Q: The target is a type II toxin-antitoxin system RelE/ParE family toxin from Pasteurellaceae: MKNWSTNFIPKPVELSLRAQNNINAILDSVYQYTSFVSTPQKLMQEFTVAFERIGLLPKGGRLQDDGTRMTFCRHYRIIYKEFDDKIVIVTVVHSKRRYPQPE

The starting design is a 77-residue minibinder: MDIERMERILNFIKMAAQLALERLQYVQKSIKKIENGEDPKKAAKEAKRDIEDVKDHIKYIEVLAQMLKKAIEEAAQ

Predicted structure:
């Protein structure tokens, strides 16, 4: 992405080893449950969009007491931490709660 | 292409606005807790954090809107 201005540079987003393992297990489980390859592919696309959103708007996730931030992708909670030079996705876990719908 | 760039900027504005609206739902819940006396000092602290994040989203929207406006003006020439 070309530099749009010096004040609006997205941070690189990394997946921790735990987050990579979380996502792989989620995608495998979805494939085994549905038996359709397109379903985990669509879910992976949504995770990718969510990670891009996080890089662009690091404060889009809600700040937690432990200094991590939390946002949702469908039924999944994404926990991440902002550092000076990057953002690290720490955990991706299933959540019963959906992100609140806009009114 | 210039059109693709304009559409991308517009989509980023929509994303930032959606995130701000979702954060304001938490602020609304905190206001309810303060009204009901449910740990109002904690609810106020959480609301203030959420409001600061909303201010950041508004700043992003303002920057993106200026970029989109400029891109549209260039495309109309």
């Amino acid at each position: 992405m070309k530099n749009w201005s010096t004040n609006f540079i997205p941070k690189p987003v990394e997946l921790s080893l735990r987050a990579q393992n979380n996502i792989n297990a989620i995608l495998d489980s979805v494939y085994q449950y549905t038996s359709f390859v397109s379903t985990p592919q669509k879910l992976m696309q949504e995770f990718t969009v969510a990670f891009e959103r996080i890089g662009l708007l690091p404060k889009g996730g809600r700040l937690q007491d432990d200094g991590t931030r939390m946002t949702f992708c469908r039924h999944y909670r994404i926990i991440y931490k902002e550092f000076d030079d990057k953002i690290v996705i720490v955990t991706v876990v299933h959540s019963k709660r959906r992100y609140p719908q806009p009114e | 292409m210039d059109i693709e760039r304009m559409e991308r900027i517009l989509n980023f504005i929509k994303m930032a606005a959606q995130l701000a609206l979702e954060r304001l739902q938490y602020v609304q819940k905190s206001i309810k807790k303060i009204e009901n006396g449910e740990d109002p000092k904690k609810a106020a602290k959480e609301a203030k954090r959420d409001i600061e994040d909303v201010k950041d989203h508004i700043k992003y929207i303002e920057v993106l809107a200026q970029m989109l406006k400029k891109a549209i003006e260039e495309a109309a020439q």

Where do they meet?

A: Two binder helices lie across the target's L56 and L57, its K59–G61 loop, and R62 and R69 on its strands. Target W4, F8 and D65 flank this site. All structures and effects here are computed, and none is confirmed by experiment. Each variant is compared with the baseline, the best design so far.

Q: What do F12L and Y26H do? In the binder's first helix, F12 rests on target L56 and Y26 on target R62.

A: Predicted binding is weaker, with no reliable pose. Both side chains shrink and may cover less surface, but either could be responsible.

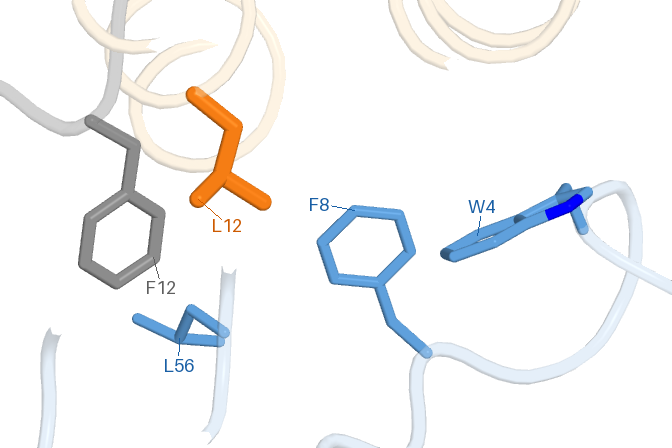
F12L near target W4, F8 and L56, with the old side chain gray, the new one orange and target residues blue. Throughout, dashed lines are the polar contacts of just the one model drawn; the description keeps to bonds found in a majority of the models.

Q: D50, in the second helix, forms a salt bridge with target R62. What about D50S?

A: Computed binding goes down sharply, and the binder's placement becomes uncertain. Serine is short and uncharged, so the lost charge pair is the likely cause.

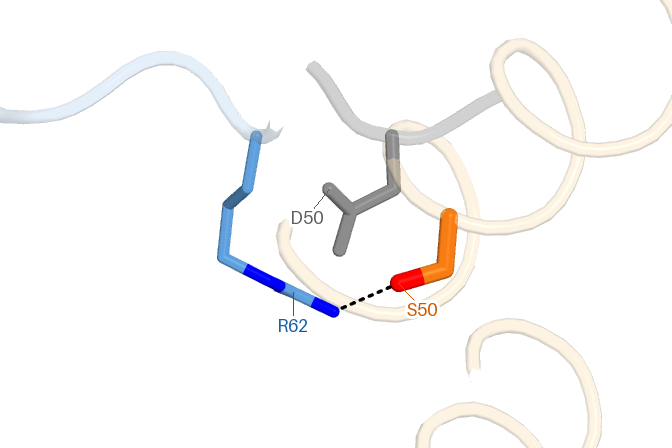
D50S beside target R62.

Q: A16 grazes target L57, and L19 lies against it. How do A16V and L19Y fare?

A: Predicted affinity is much higher, and this becomes the baseline. V16 packs on L57, while Y19 covers target R53, L57 and G60 and hydrogen-bonds to R53. The larger side chains probably fill out this patch together.

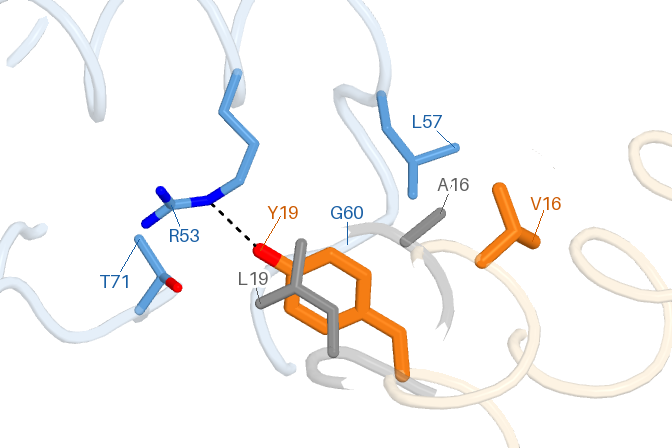
A16V and L19Y with target R53, L57 and G60.

Q: And V16A with Y19F, changing those same contacts with target L57 and R53?

A: That is a poorer predicted binder. F19 keeps the ring's packing but has no hydroxyl to bond with R53, and A16 hardly reaches L57. Either loss could matter.

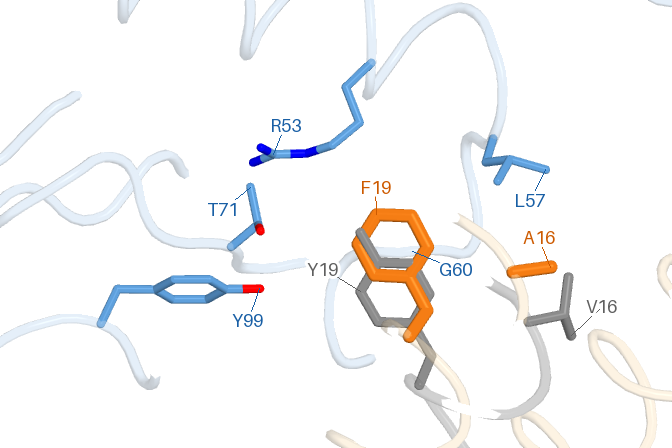
V16A and Y19F with target R53, L57 and G60.

Q: D50 pairs with target R62, and L64, further along the second helix, leans on target F8. What of D50N with L64R?

A: Predicted binding is far weaker, and no dependable pose emerges. Losing the charge at 50 again may be enough, though arginine could also be a poor partner for F8.

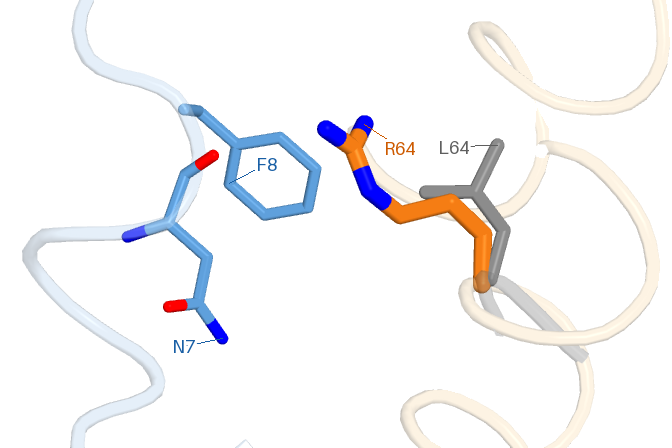
L64R near target N7 and F8, laid onto the baseline's pose.

Q: R23 hydrogen-bonds to the backbone of target G60 and G61 and touches R62, close to the like-charged R69. K42 brushes target D65. What follows from R23Q and K42W?

A: The pair is predicted to be harmful. The pose shifts and W42 settles on D65, but Q23 only skims the loop. Arginine's backbone bonds may be worth more than the nearby repulsion costs.

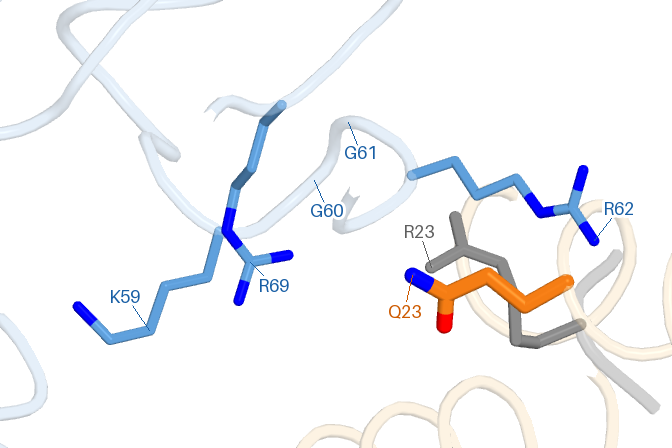
R23Q with target K59, G60, G61, R62 and R69.

Q: M67, late in the second helix, touches target F8 in this baseline. What does M67L do?

A: It is predicted to be harmless, with no gain either, so the baseline stays. L67 makes no lasting contact, suggesting that methionine contributes little here.

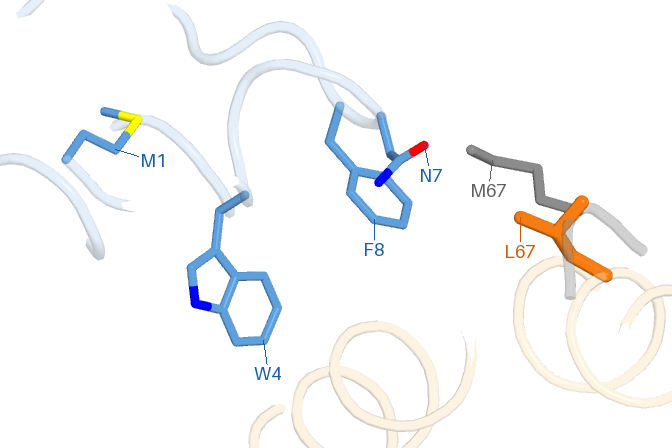
M67L near target W4, N7 and F8.

Q: Y19 bonds to target R53, and R23 to the glycine loop. How about Y19E with R23Y?

A: Predicted affinity is much lower, and the pose is unresolved. Glutamate gives up the ring's packing, and tyrosine cannot donate hydrogen bonds as arginine does, but their effects are not separated.

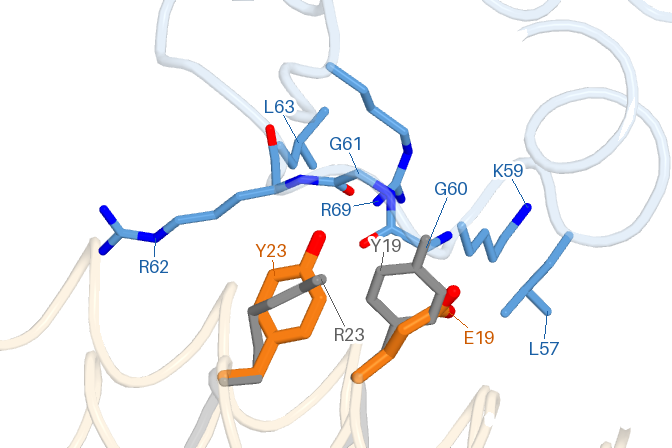
Y19E and R23Y near target L57, G60, G61 and R62, laid onto the baseline's pose.

Q: R49, in the second helix, touches target L63, bonds to Q64's backbone and forms a salt bridge with D65. What happens with R49N?

A: Computed binding goes up, giving a new baseline. N49 keeps only the L63 contact. The pose shifts, bringing binder H57 onto target L57, and binder Y60 and V63 onto target F8. That reseating may outweigh the lost salt bridge.

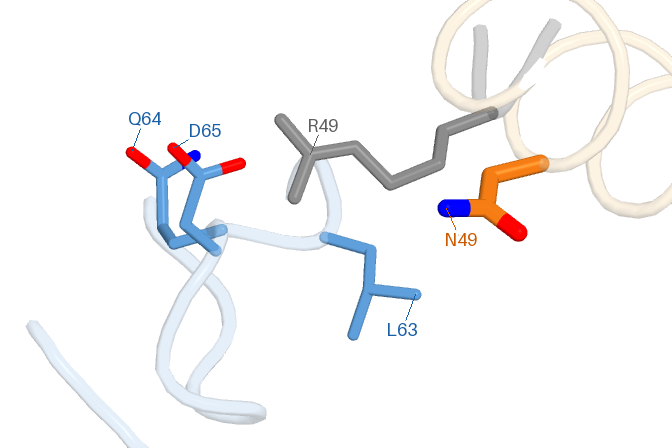
R49N with target L63, Q64 and D65.

Q: D53 forms a salt bridge with target R69, and L64 meets target F8. What about D53W and L64V?

A: This is a far poorer predicted binder, with no trustworthy pose. A bulky neutral ring replaces R69's charge partner, and valine may fall short of F8. Either could explain it.

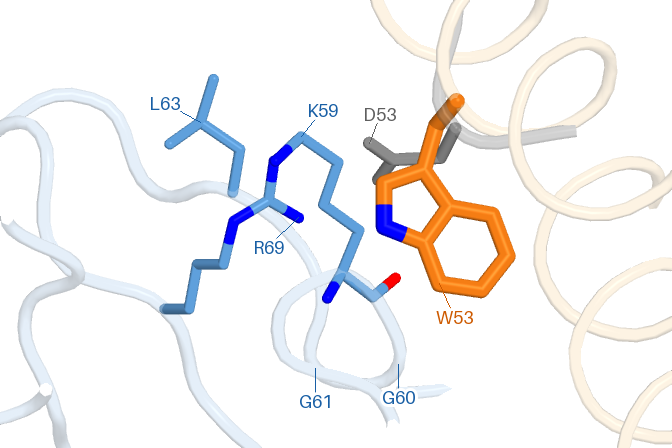
D53W near target K59, L63 and R69, laid onto the baseline's pose.

Q: R8 sits near the like-charged target K2, and M67 now just grazes target N7. And with R8M and M67Y?

A: Computed binding goes down steeply. The binder adopts a different pose, with M8 on target L56 and Y67 faintly touching target L57 and G60. The contacts don't reveal why it moves.

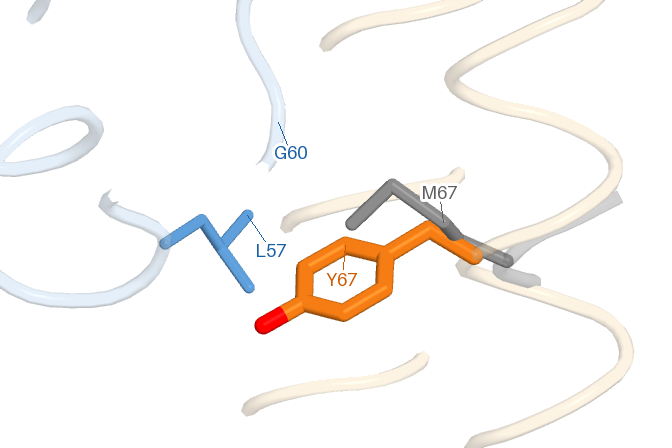
M67Y near target L57 and G60, with the old binder laid onto the new pose.

Q: Y26 lies on target R62, while K29 has no stable partner. How do Y26L and K29M do?

A: Predicted affinity is about the same, and neither is kept. L26 touches target R62 and F72, and M29 remains free. The pose is different, so this says little about leucine in the original arrangement.

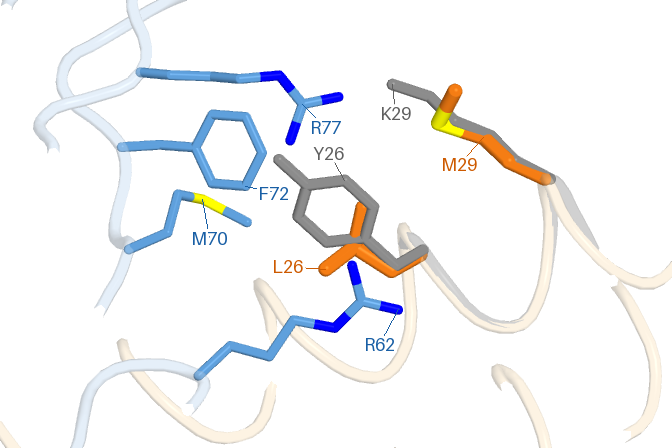
Y26L and K29M near target R62 and F72, with the old binder laid onto the new pose.

Q: Y19 spans target R53, L57 and G60. Y60 touches target F8 and L57 and bonds to L56's backbone. What of Y19D with Y60H?

A: Together they are predicted to be harmless, and the baseline stands. H60 keeps tyrosine's contacts, while D19 scarcely meets L57. So Y19 seems dispensable here, unless H60 offsets its loss.

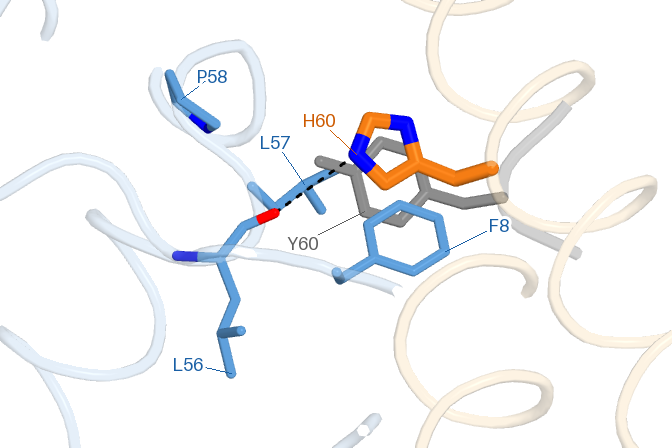
Y60H with target F8, L56 and L57.

Q: V16 packs against target L57. What does V16A do alone?

A: Predicted binding is much weaker. A16 hardly touches L57, the pose shifts, and binder H57 and Y60 lose their bonds to the target's backbone. In this baseline, valine seems to keep the binder seated.

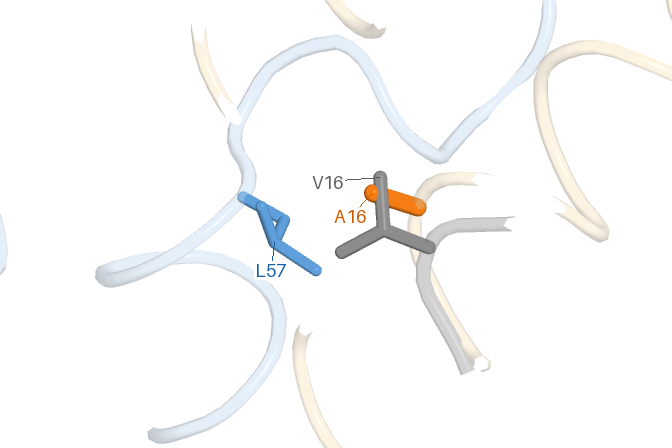
V16A beside target L57.

Q: R5, early in the first helix, has no regular contact, and Y60 touches target F8, L56 and L57. How about R5E and Y60N?

A: The pair is predicted to be helpful and is carried forward. E5 packs on target W4 and hydrogen-bonds to it, and binder I9 joins it there. The smaller N60 keeps only F8. Engaging W4 plausibly helps, though neither mutation is isolated.

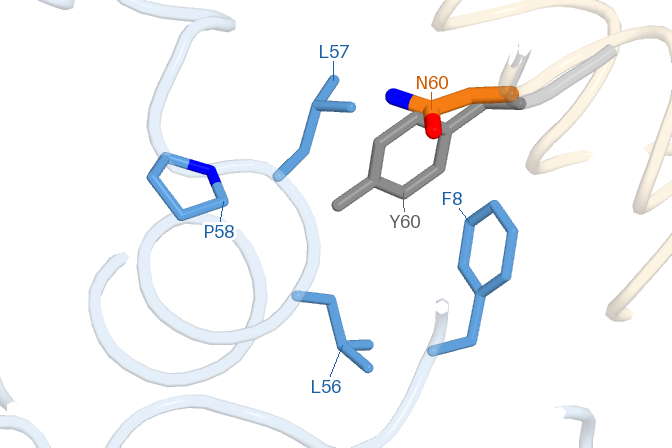
Y60N with target F8, L56 and L57.

Q: E5 bonds to target W4, and N49 touches target L63. What follows from E5V and N49Q?

A: Predicted affinity is lower. Q49 still meets L63, but V5 cannot make the side-chain hydrogen bond and loses hold of W4, which is the likelier cause.

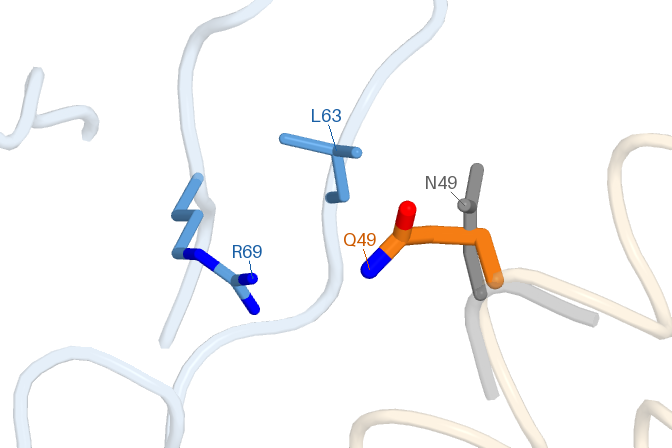
N49Q near target L63 and R69.

Q: V16 rests on target L57, and M67 now on target W4. What about V16A with M67I?

A: This is a better predicted binder and becomes the baseline. I67 covers target W4 and S5, A16 now reaches L57, and binder F12 moves from target F8 onto L56 and L57. F12 may make up for the smaller alanine, so the need for valine appears to depend on its surroundings.

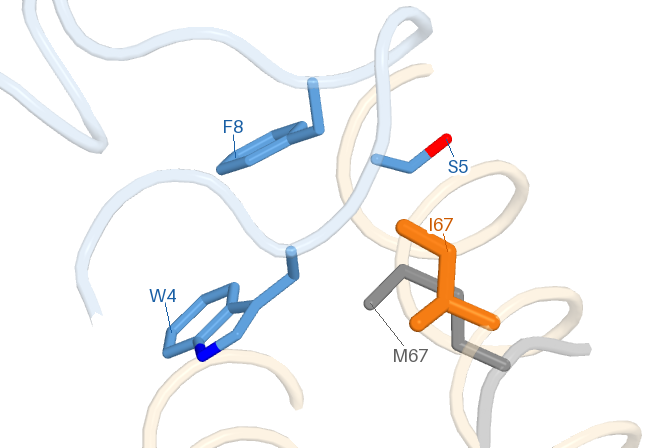
M67I with target W4, S5 and F8.

Q: Which design is best overall?

A: That one, a far better predicted binder than the start, with a confidently modelled interface. It carries R5E, L19Y, R49N, Y60N and M67I: MDIEEMERILNFIKMAAQYALERLQYVQKSIKKIENGEDPKKAAKEAKNDIEDVKDHIKNIEVLAQILKKAIEEAAQ

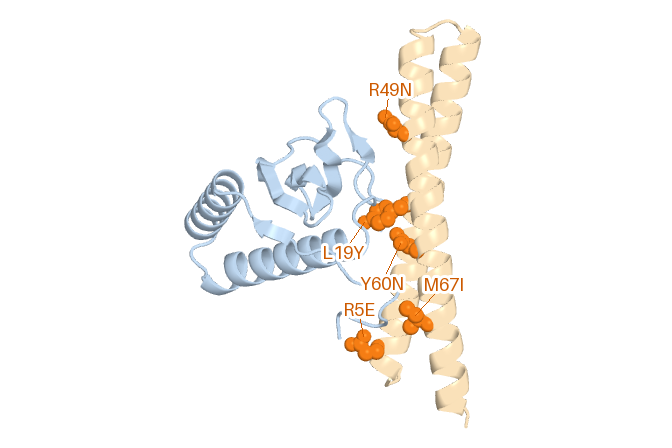
The final complex, with the target pale blue, the binder pale orange and side chains that differ from the start as orange spheres.

Q: What does this target want from a binder?

A: The predictions favor acidic residues at binder positions 50 and 53, facing target R62 and R69, with the clearest evidence for D50. They favor R23 bonding to the glycine loop, and nonpolar cover for target L56 and L57 from F12 and position 16. Y19 adds packing and a bond to target R53, but appears replaceable. Around target W4 and F8, they favor a hydrogen-bonding E5, nonpolar L64 and I67, and room for a small polar N60. At 49, asparagine does better than arginine.

They argue against removing either acid, replacing R23 or L64, or shrinking position 16 unless neighbors cover target L57. Much of this rests on paired mutations, so the role of any one residue is often an inference.